Editing a minibinder against a Cellulomonas RidA family protein

The starting design was a 75-residue minibinder that laid side chains from five strands against the strands and loops of its target, a RidA family protein from Cellulomonas. Every structure and every change in binding described here was computed, and none was measured.

Target sequence: MTTDEPVWSEPQPVPDGTWHRTATVRCAHRGCPDGTLVVNVMTKEDGPVPPSTQALVTHVGATAREVLDDALAYLVATARADPSSVGLDGDAVVEVALVELSLVVDESDEWLVHVGECPFPAADPYGIAVRMRGLQPVGLELLEDVQEL

Starting binder sequence: MMVELSRERLPDGYTIRQIYANLDDDGNIIAAYRMETRYPPDGRAPRARFHLLELNEDGELVRESFIGEREAEAR

A model of the two together, with the target as the first chain:
């Protein structure tokens, strides 16, 4: 069985002194435009990607469709169980049809499935992320902290 | 070479938005980033949120992608 090898970009410095690169994997999921999934990888150094980070990206890439479905199912289930947690009324229809997915990975033991174009009010304007540990969804990350008070 | 293209304070009074670009030797933009650093008035640690900015040939923004958020250094 040939697993996808991620296609890595060159590292670029980011203003906070970390380094950004992308790993691109093939993914036939409705949230992956052009059949690709972009994994944003942040590291402390511009050298080789740490082995554990590289192993995570490779493993996620090999199971990407299932991982993305699990993350979306978690998002929907969480929103249905507590609609106000994502800014929905208690009788709102909870569905996530057209989304734009990407991954955010750093050197920690948790990573994110970023759900762009998410229709929930709490996702305006930056989306919602599903926090992952290994391949398990463990929470939601609301990205709305630039709210006017 | 990384250069700061802009800096502004957001209307909440405690978030600073900065746009950065990495340039090649010819001055072309290789990558552009938006960093928004929030300095909460209640003394919680500041946090920076990062987006990758994709620009067209005219320098206009065509897509942005969330790429991370982390604790920032105090000012």
């Amino acid at each position: 069985m040939t697993t996808d090898e991620p296609v890595w970009s060159e590292p670029q410095p980011v203003p906070d002194g970390t380094w950004h690169r992308t790993a691109t994997v093939r993914c036939a999921h409705r949230g992956c435009p052009d059949g690709t999934l972009v994994v944003n990888v942040m590291t402390k150094e511009d050298g080789p990607v740490p082995p554990s980070t590289q192993a995570l990206v490779t493993h996620v890439g090999a199971t990407a469709r299932e991982v993305l479905d699990d993350a979306l199912a978690y998002l929907v289930a969480t929103a249905r169980a507590d609609p106000s947690s994502v800014g929905l009324d208690g009788d709102a229809v909870v569905e996530v049809a057209l989304v734009e997915l990407s991954l955010v990975v750093d050197e920690s033991d948790e990573w994110l499935v970023h759900v762009g174009e998410c229709p929930f009010p709490a996702a305006d304007p930056y989306g919602i992320a599903v926090r992952m540990r290994g391949l398990q969804p463990v929470g939601l990350e609301l990205l709305e902290d630039v709210q006017e008070l | 070479m990384m250069v700061e293209l802009s800096r502004e304070r957001l209307p909440d009074g405690y978030t600073i938005r900065q746009i950065y670009a990495n340039l090649d030797d010819d001055g072309n933009i290789i990558a552009a980033y938006r960093m928004e650093t929030r300095y909460p008035p209640d003394g919680r640690a500041p946090r920076a949120r990062f987006h990758l900015l994709e620009l067209n040939e005219d320098g206009e923004l065509v897509r942005e992608s969330f790429i991370g958020e982390r604790e920032a250094e105090a000012r």

On one side of the interface, binder residues M2, Y20, N22, A31, Y33, M35 and F50 gathered around the target stretch from Q12 to D16. From binder strand 5, F66 rested on target V104, L112, H114 and L143, and its neighbor I67 on target H20, N40 and M42. Binder H51 met target Y126. Binder R38 and R49 formed salt bridges with target D145, as binder R70 did with target D16, while binder E69 sat near the like charge of target E141. This design was the first running best.

1. M35F, on binder strand 3, weakened predicted binding. The methionine had rested against target P15, whereas the phenylalanine variant could not be placed on the target with confidence. A rigid ring may have fitted poorly where a flexible chain had lain, but there were no reliable new contacts to confirm it. The starting design stayed.

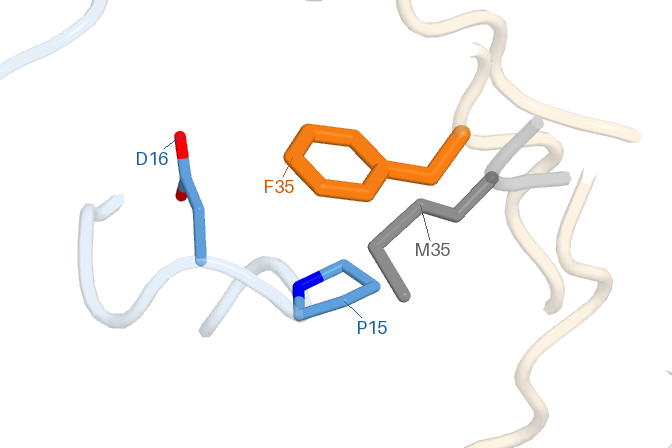
M35F beside target P15 and D16, with the old side chain gray, the new one orange and target residues blue, as in all the close-ups. Here and below, any dashes link polar atoms that lie close in one sampled model; the text counts only contacts that most of the models share.

2. R70A, on strand 5, was computed to be favorable and became the running best. The arginine had lain against target D16 in a salt bridge, and alanine only grazed that residue. Nearby, binder Y33 gained a hydrogen bond to the backbone of target P13, while binder N22 lost its hold on target Q12 and P13. These contacts did not readily explain the gain, but the salt bridge was evidently dispensable.

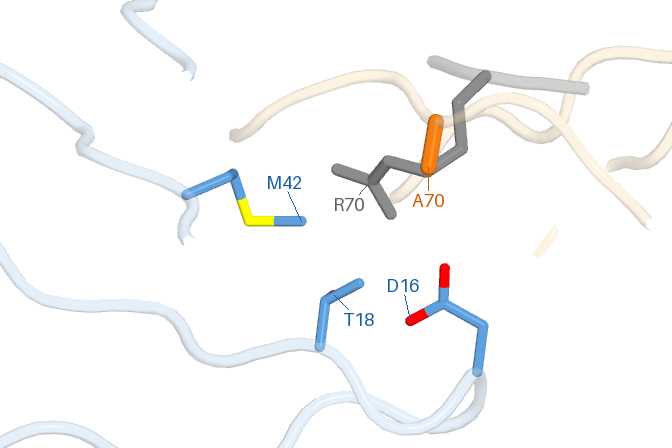
R70A with target D16, T18 and M42.

3. With E64R, also on strand 5, predicted binding was much weaker, and the edit was dropped. The glutamate had only brushed target Y126, and the arginine found no lasting partner. Binder N22 recovered its contacts, but binder Y33 let go of target P13 and P15, and binder R34 came off target Y126. The cost may have come from that wider rearrangement, since little changed at the edited site.

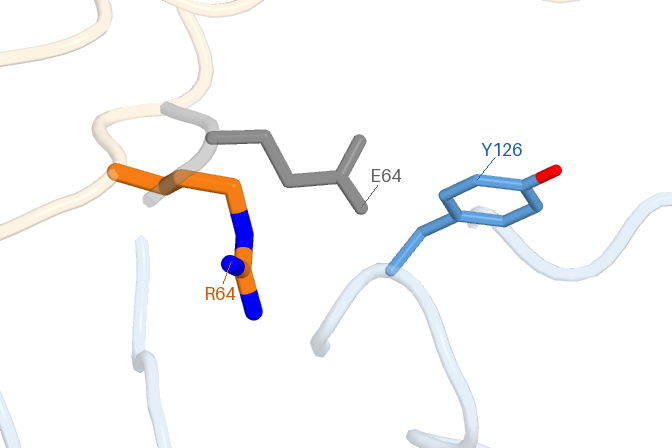
E64R with target Y126.

4. R49L, on strand 4, strengthened predicted binding and was carried forward with R70A. The arginine had leaned on target L143 and hydrogen-bonded to the backbone of target L142. Leucine settled against target Y126 instead, and the binder shifted. Binder N22 regained target Q12 and P13, while binder Y33 lost target P13 and P15 and binder R34 lost target Y126. A compact nonpolar side chain suits an aromatic ring, which plausibly helped, although the shift may have contributed too.

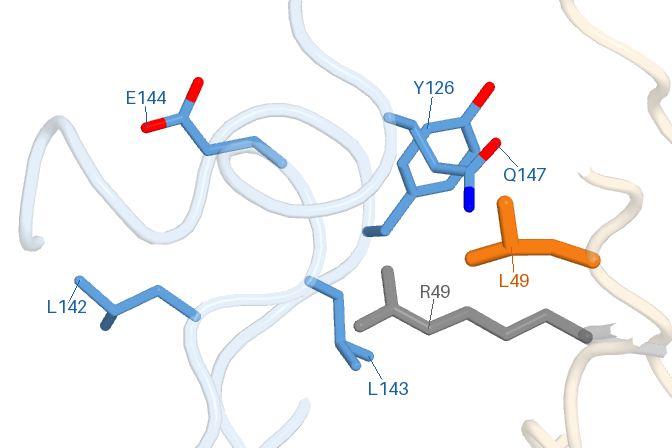
R49L among target Y126, L142, L143, E144 and Q147.

5. N22Q, on strand 2, was computed to be strongly unfavorable and was set aside. The asparagine had hydrogen-bonded to target Q12 and to the backbone of target P13, also resting against that proline. With glutamine, no dependable model of the complex emerged. The amide was the same but one methylene farther out, suggesting that reach mattered here.

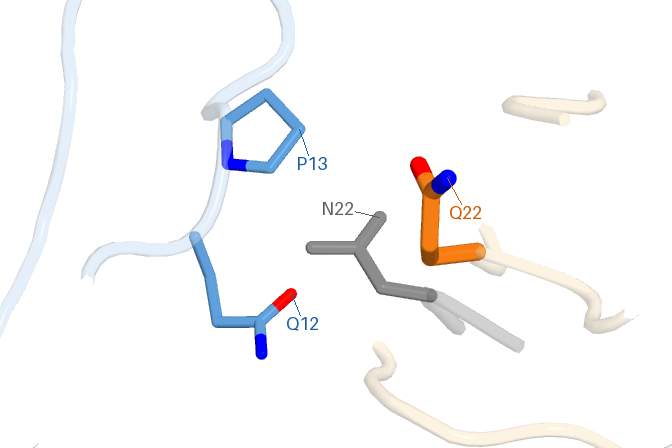
N22Q with target Q12 and P13.

6. R63S, on strand 5, left predicted binding about the same. The arginine's hydrogen bond to target T36 disappeared, serine made no persistent contact, and binder E69 came close to the like-charged target E141. That hydrogen bond apparently contributed little. The running best kept R63.

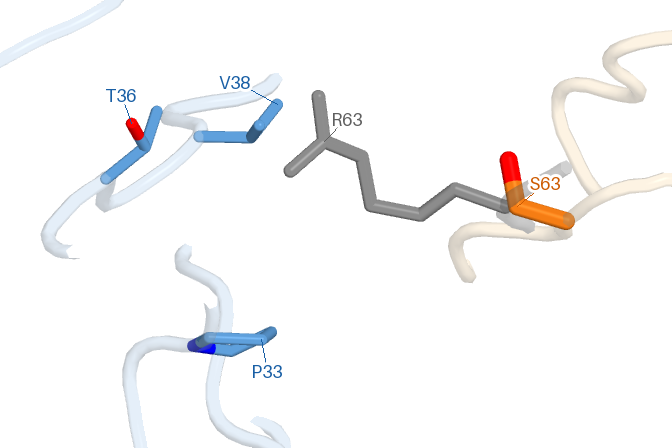
R63S with target P33, T36 and V38.

7. R38P+E69K+A70L, spanning strands 3 and 5, made predicted binding much weaker. Binder position 38 moved from target Y126 to target D145 and V146. The lysine formed a salt bridge with target E141 where glutamate had had no steady partner, and leucine lay more fully on target D16 than alanine had. Elsewhere, binder I30 lost target Q12 and binder I67 lost target V14. Proline lacks a backbone NH and may have disturbed its strand, but the variant did not isolate any edit. None was kept.

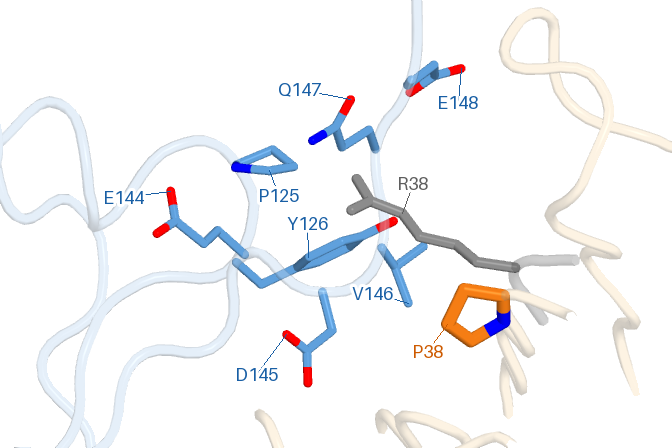
R38P with target residues including Y126, D145 and V146.

8. For F66Q, on strand 5, the computed effect was strongly unfavorable. The phenylalanine had covered target V104, H114 and L143 while its backbone hydrogen-bonded to target N40. The glutamine variant had no trustworthy placement and was discarded. A polar amide was probably a poor substitute for a broad ring on this largely nonpolar patch.

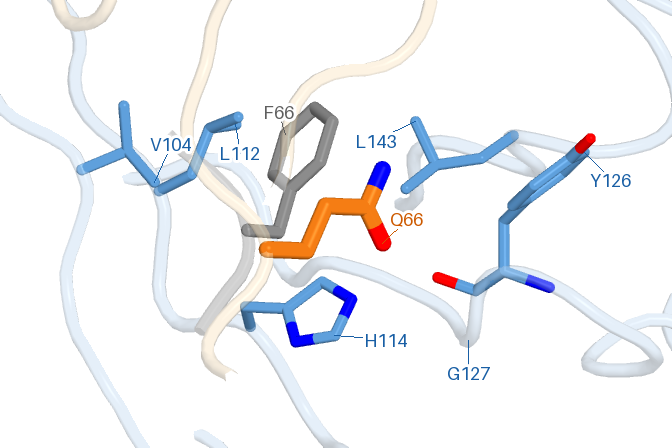
F66Q laid onto the earlier design's pose, with target residues including V104, L112, H114 and L143.

9. Predicted binding was weaker with E36M, on strand 3, so the glutamate stayed. It had both pressed against target Y126 and hydrogen-bonded to it, whereas methionine hardly reached the tyrosine. Some nonpolar contacts appeared elsewhere, but binder R38 also left target Y126, and binder S65 lost its hydrogen bond to target N40. A likely reason was that methionine could not replace a carboxylate as a partner for the tyrosine hydroxyl.

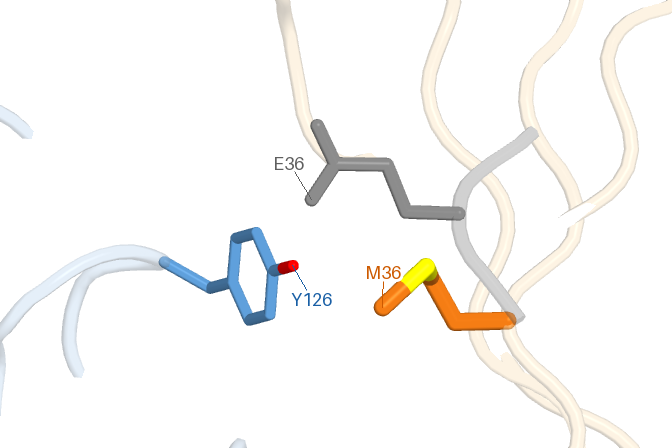
E36M with target Y126.

10. E36D+E64R+E69R, on strands 3 and 5, gave stronger predicted binding, and all three edits entered the running best. Aspartate preserved the hydrogen bond and packing with target Y126. Neither replaced glutamate on strand 5 had held a steady contact. Now binder R64 skimmed target T36 and V38, while binder R69 formed a salt bridge with target E141, hydrogen-bonded to the backbone of target L142 and lay against target L143. Salt bridges also appeared from binder R47 to target D145 and from binder R63 to target E117. Better charge matching with this acidic surface was a reasonable inference, though no single edit could take the credit. E64R alone had been computed to be strongly unfavorable on an earlier design, so it may have behaved differently here or been outweighed.

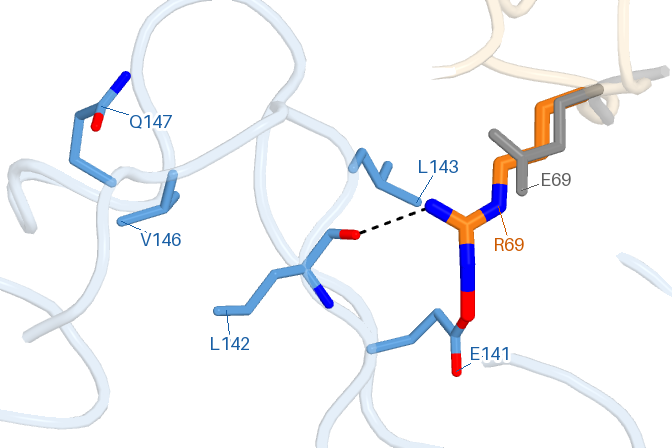
E69R among target E141, L142, L143, V146 and Q147.

11. R34D, on strand 3, was computed to be roughly neutral and was not adopted. The arginine had been only marginally in touch with target Y126, and aspartate engaged nothing consistently. Binder R38 picked up target V146, while binder R63 lost its salt bridge to target E117. Tolerance of a charge reversal suggested that this position was now peripheral.

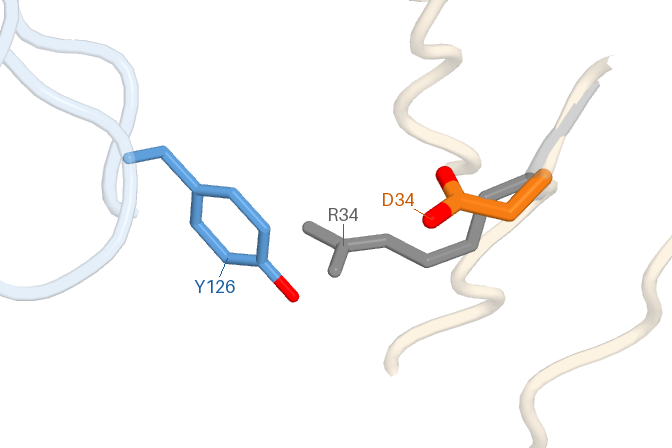
R34D with target Y126.

12. M2Q, on strand 1, made little difference to predicted binding, and the running best stood. Methionine had stretched across target P13, V14 and P15. Glutamine kept the contact with target P15 and hydrogen-bonded to the backbone of target P13, so the polar interaction may have offset the lost packing.

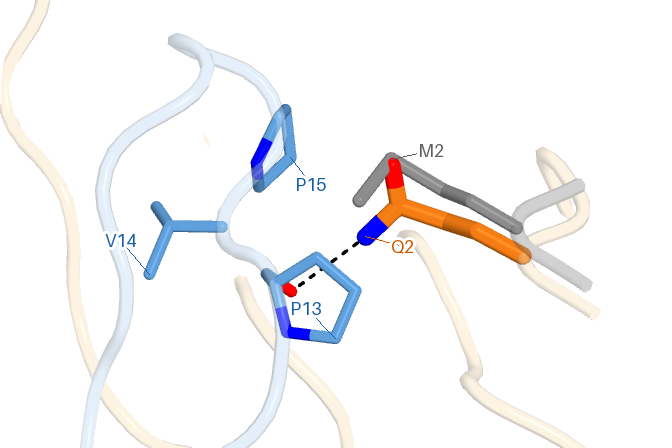
M2Q with target P13, V14 and P15.

13. D36N, on strand 3, sharply weakened predicted binding and was rejected. Aspartate had held target Y126 through packing and a hydrogen bond, but asparagine scarcely touched it. Binder R38 lost its own hold on that tyrosine, and binder R47 its salt bridge to target D145. Since the two side chains are nearly the same size, the charge seemed to matter, perhaps by making a better hydrogen-bond acceptor and positioning nearby arginines.

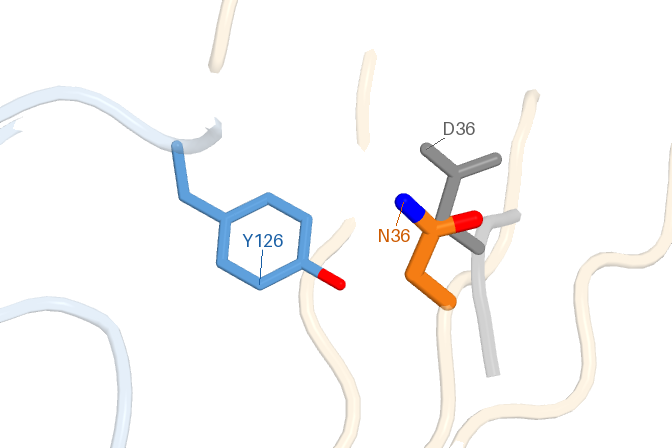
D36N with target Y126.

14. R47V+L49R+S65Q, on strands 4 and 5, was computed to be unfavorable. Valine gave up the salt bridge to target D145. The new arginine kept leucine's contact with target Y126 but traded packing on target L143 for hydrogen bonds to the backbone of target L143 and E144. Glutamine retained serine's hydrogen bond to target N40 and added contact with target V38. Meanwhile, binder R38 left target Y126, and binder F66 lost its backbone hydrogen bond to target N40. The cost could not be assigned to one edit, and all three were dropped.

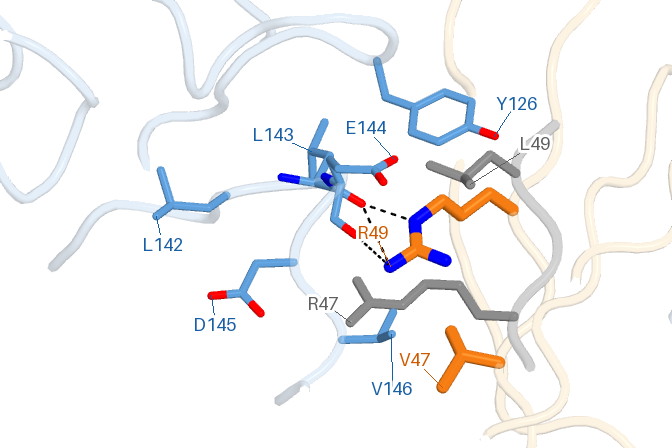
L49R+R47V with target residues including Y126, L143, E144 and D145.

15. With I30Y, on strand 3, predicted binding became much weaker, so isoleucine remained. Both side chains rested on target Q12, and that local contact did not explain the result. Farther away, binder R38 lost its hydrogen bond to target Y126, and binder R69 lost target L142 and L143. The larger ring may have altered how the whole binder sat.

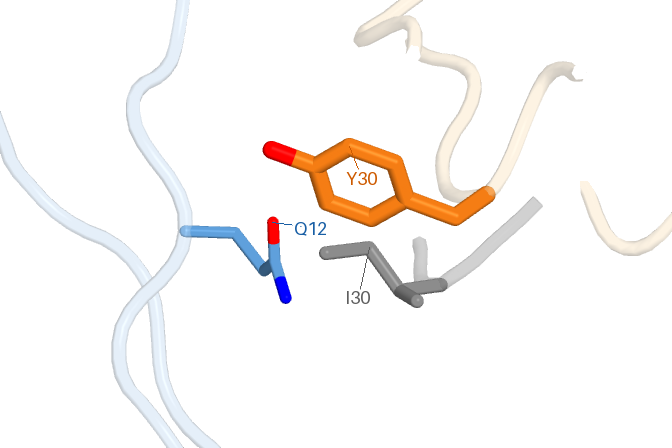
I30Y with target Q12.

16. L49R alone, restoring the original residue on strand 4, was computed to be strongly unfavorable. Leucine had lain against target Y126 and L143. Arginine still met the tyrosine, hydrogen-bonded to the backbone of target L143 and formed a salt bridge with target D145. However, binder R47 lost target D145, and binder R38 lost target Y126. In this design the arginine seemed to displace its neighbors from their partners. Leucine stayed, in line with variants 4 and 14.

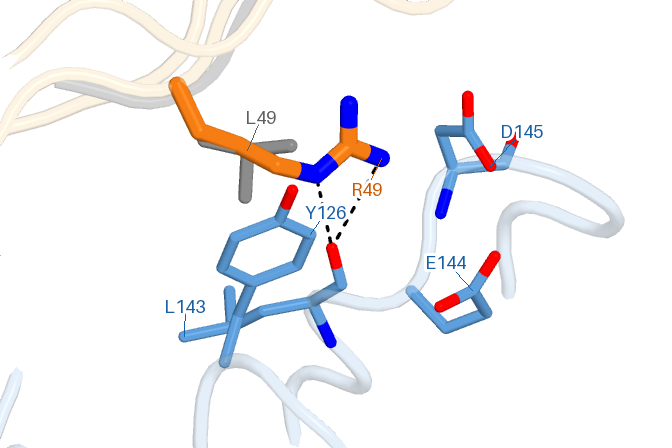
L49R with target Y126, L143, E144 and D145.

17. F66T, on strand 5, greatly weakened predicted binding and was not kept. Where phenylalanine had spanned target V104, H114 and L143, the threonine variant yielded no reliable bound arrangement. Threonine generally suits a strand, so this result, together with F66Q, pointed to the loss of the large nonpolar ring.

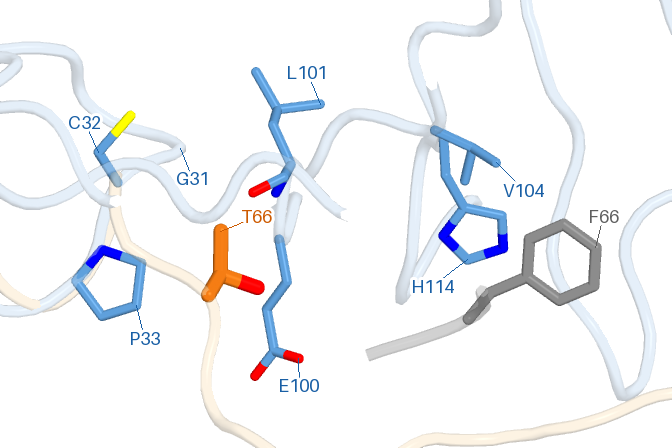
F66T laid onto the earlier design's pose, with target residues including E100, L101, V104 and H114.

The best design overall was variant 10, carrying E36D+R49L+E64R+E69R+R70A. Its predicted binding was much stronger than that of the start, and its interface was modelled with confidence.

Final binder sequence: MMVELSRERLPDGYTIRQIYANLDDDGNIIAAYRMDTRYPPDGRAPRALFHLLELNEDGELVRRSFIGRAEAEAR

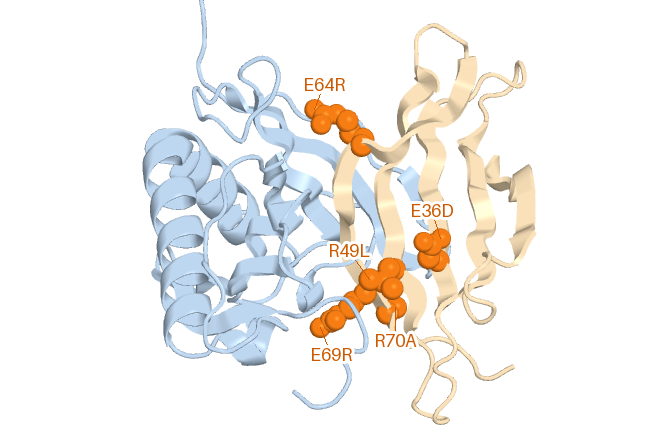
The final complex, with the target pale blue, the binder pale orange and the side chains that differ from the start as orange spheres.

The predictions favored a binder with nonpolar anchors and closely fitted polar contacts. They preferred a large ring at binder position 66, over target V104, H114 and L143, and leucine over arginine at binder position 49, against target Y126 and L143. They also favored a carboxylate at binder position 36 for target Y126, and the short amide of binder N22 for target Q12 and P13. Binder Y33, F50 and I67 lined the interface but were never varied.

Along the target's acidic E141, E144 and D145, the favored design placed binder R69, R38 and R47, although none was tested alone. Binder positions 2, 34 and 63 tolerated the edits tried, and alanine was preferred to arginine at 70. The predictions argued against aromatic replacements at binder positions 30 and 35, lengthening 22, neutralizing 36, removing the ring at 66, and adding a salt bridge at the expense of a neighbor's contacts.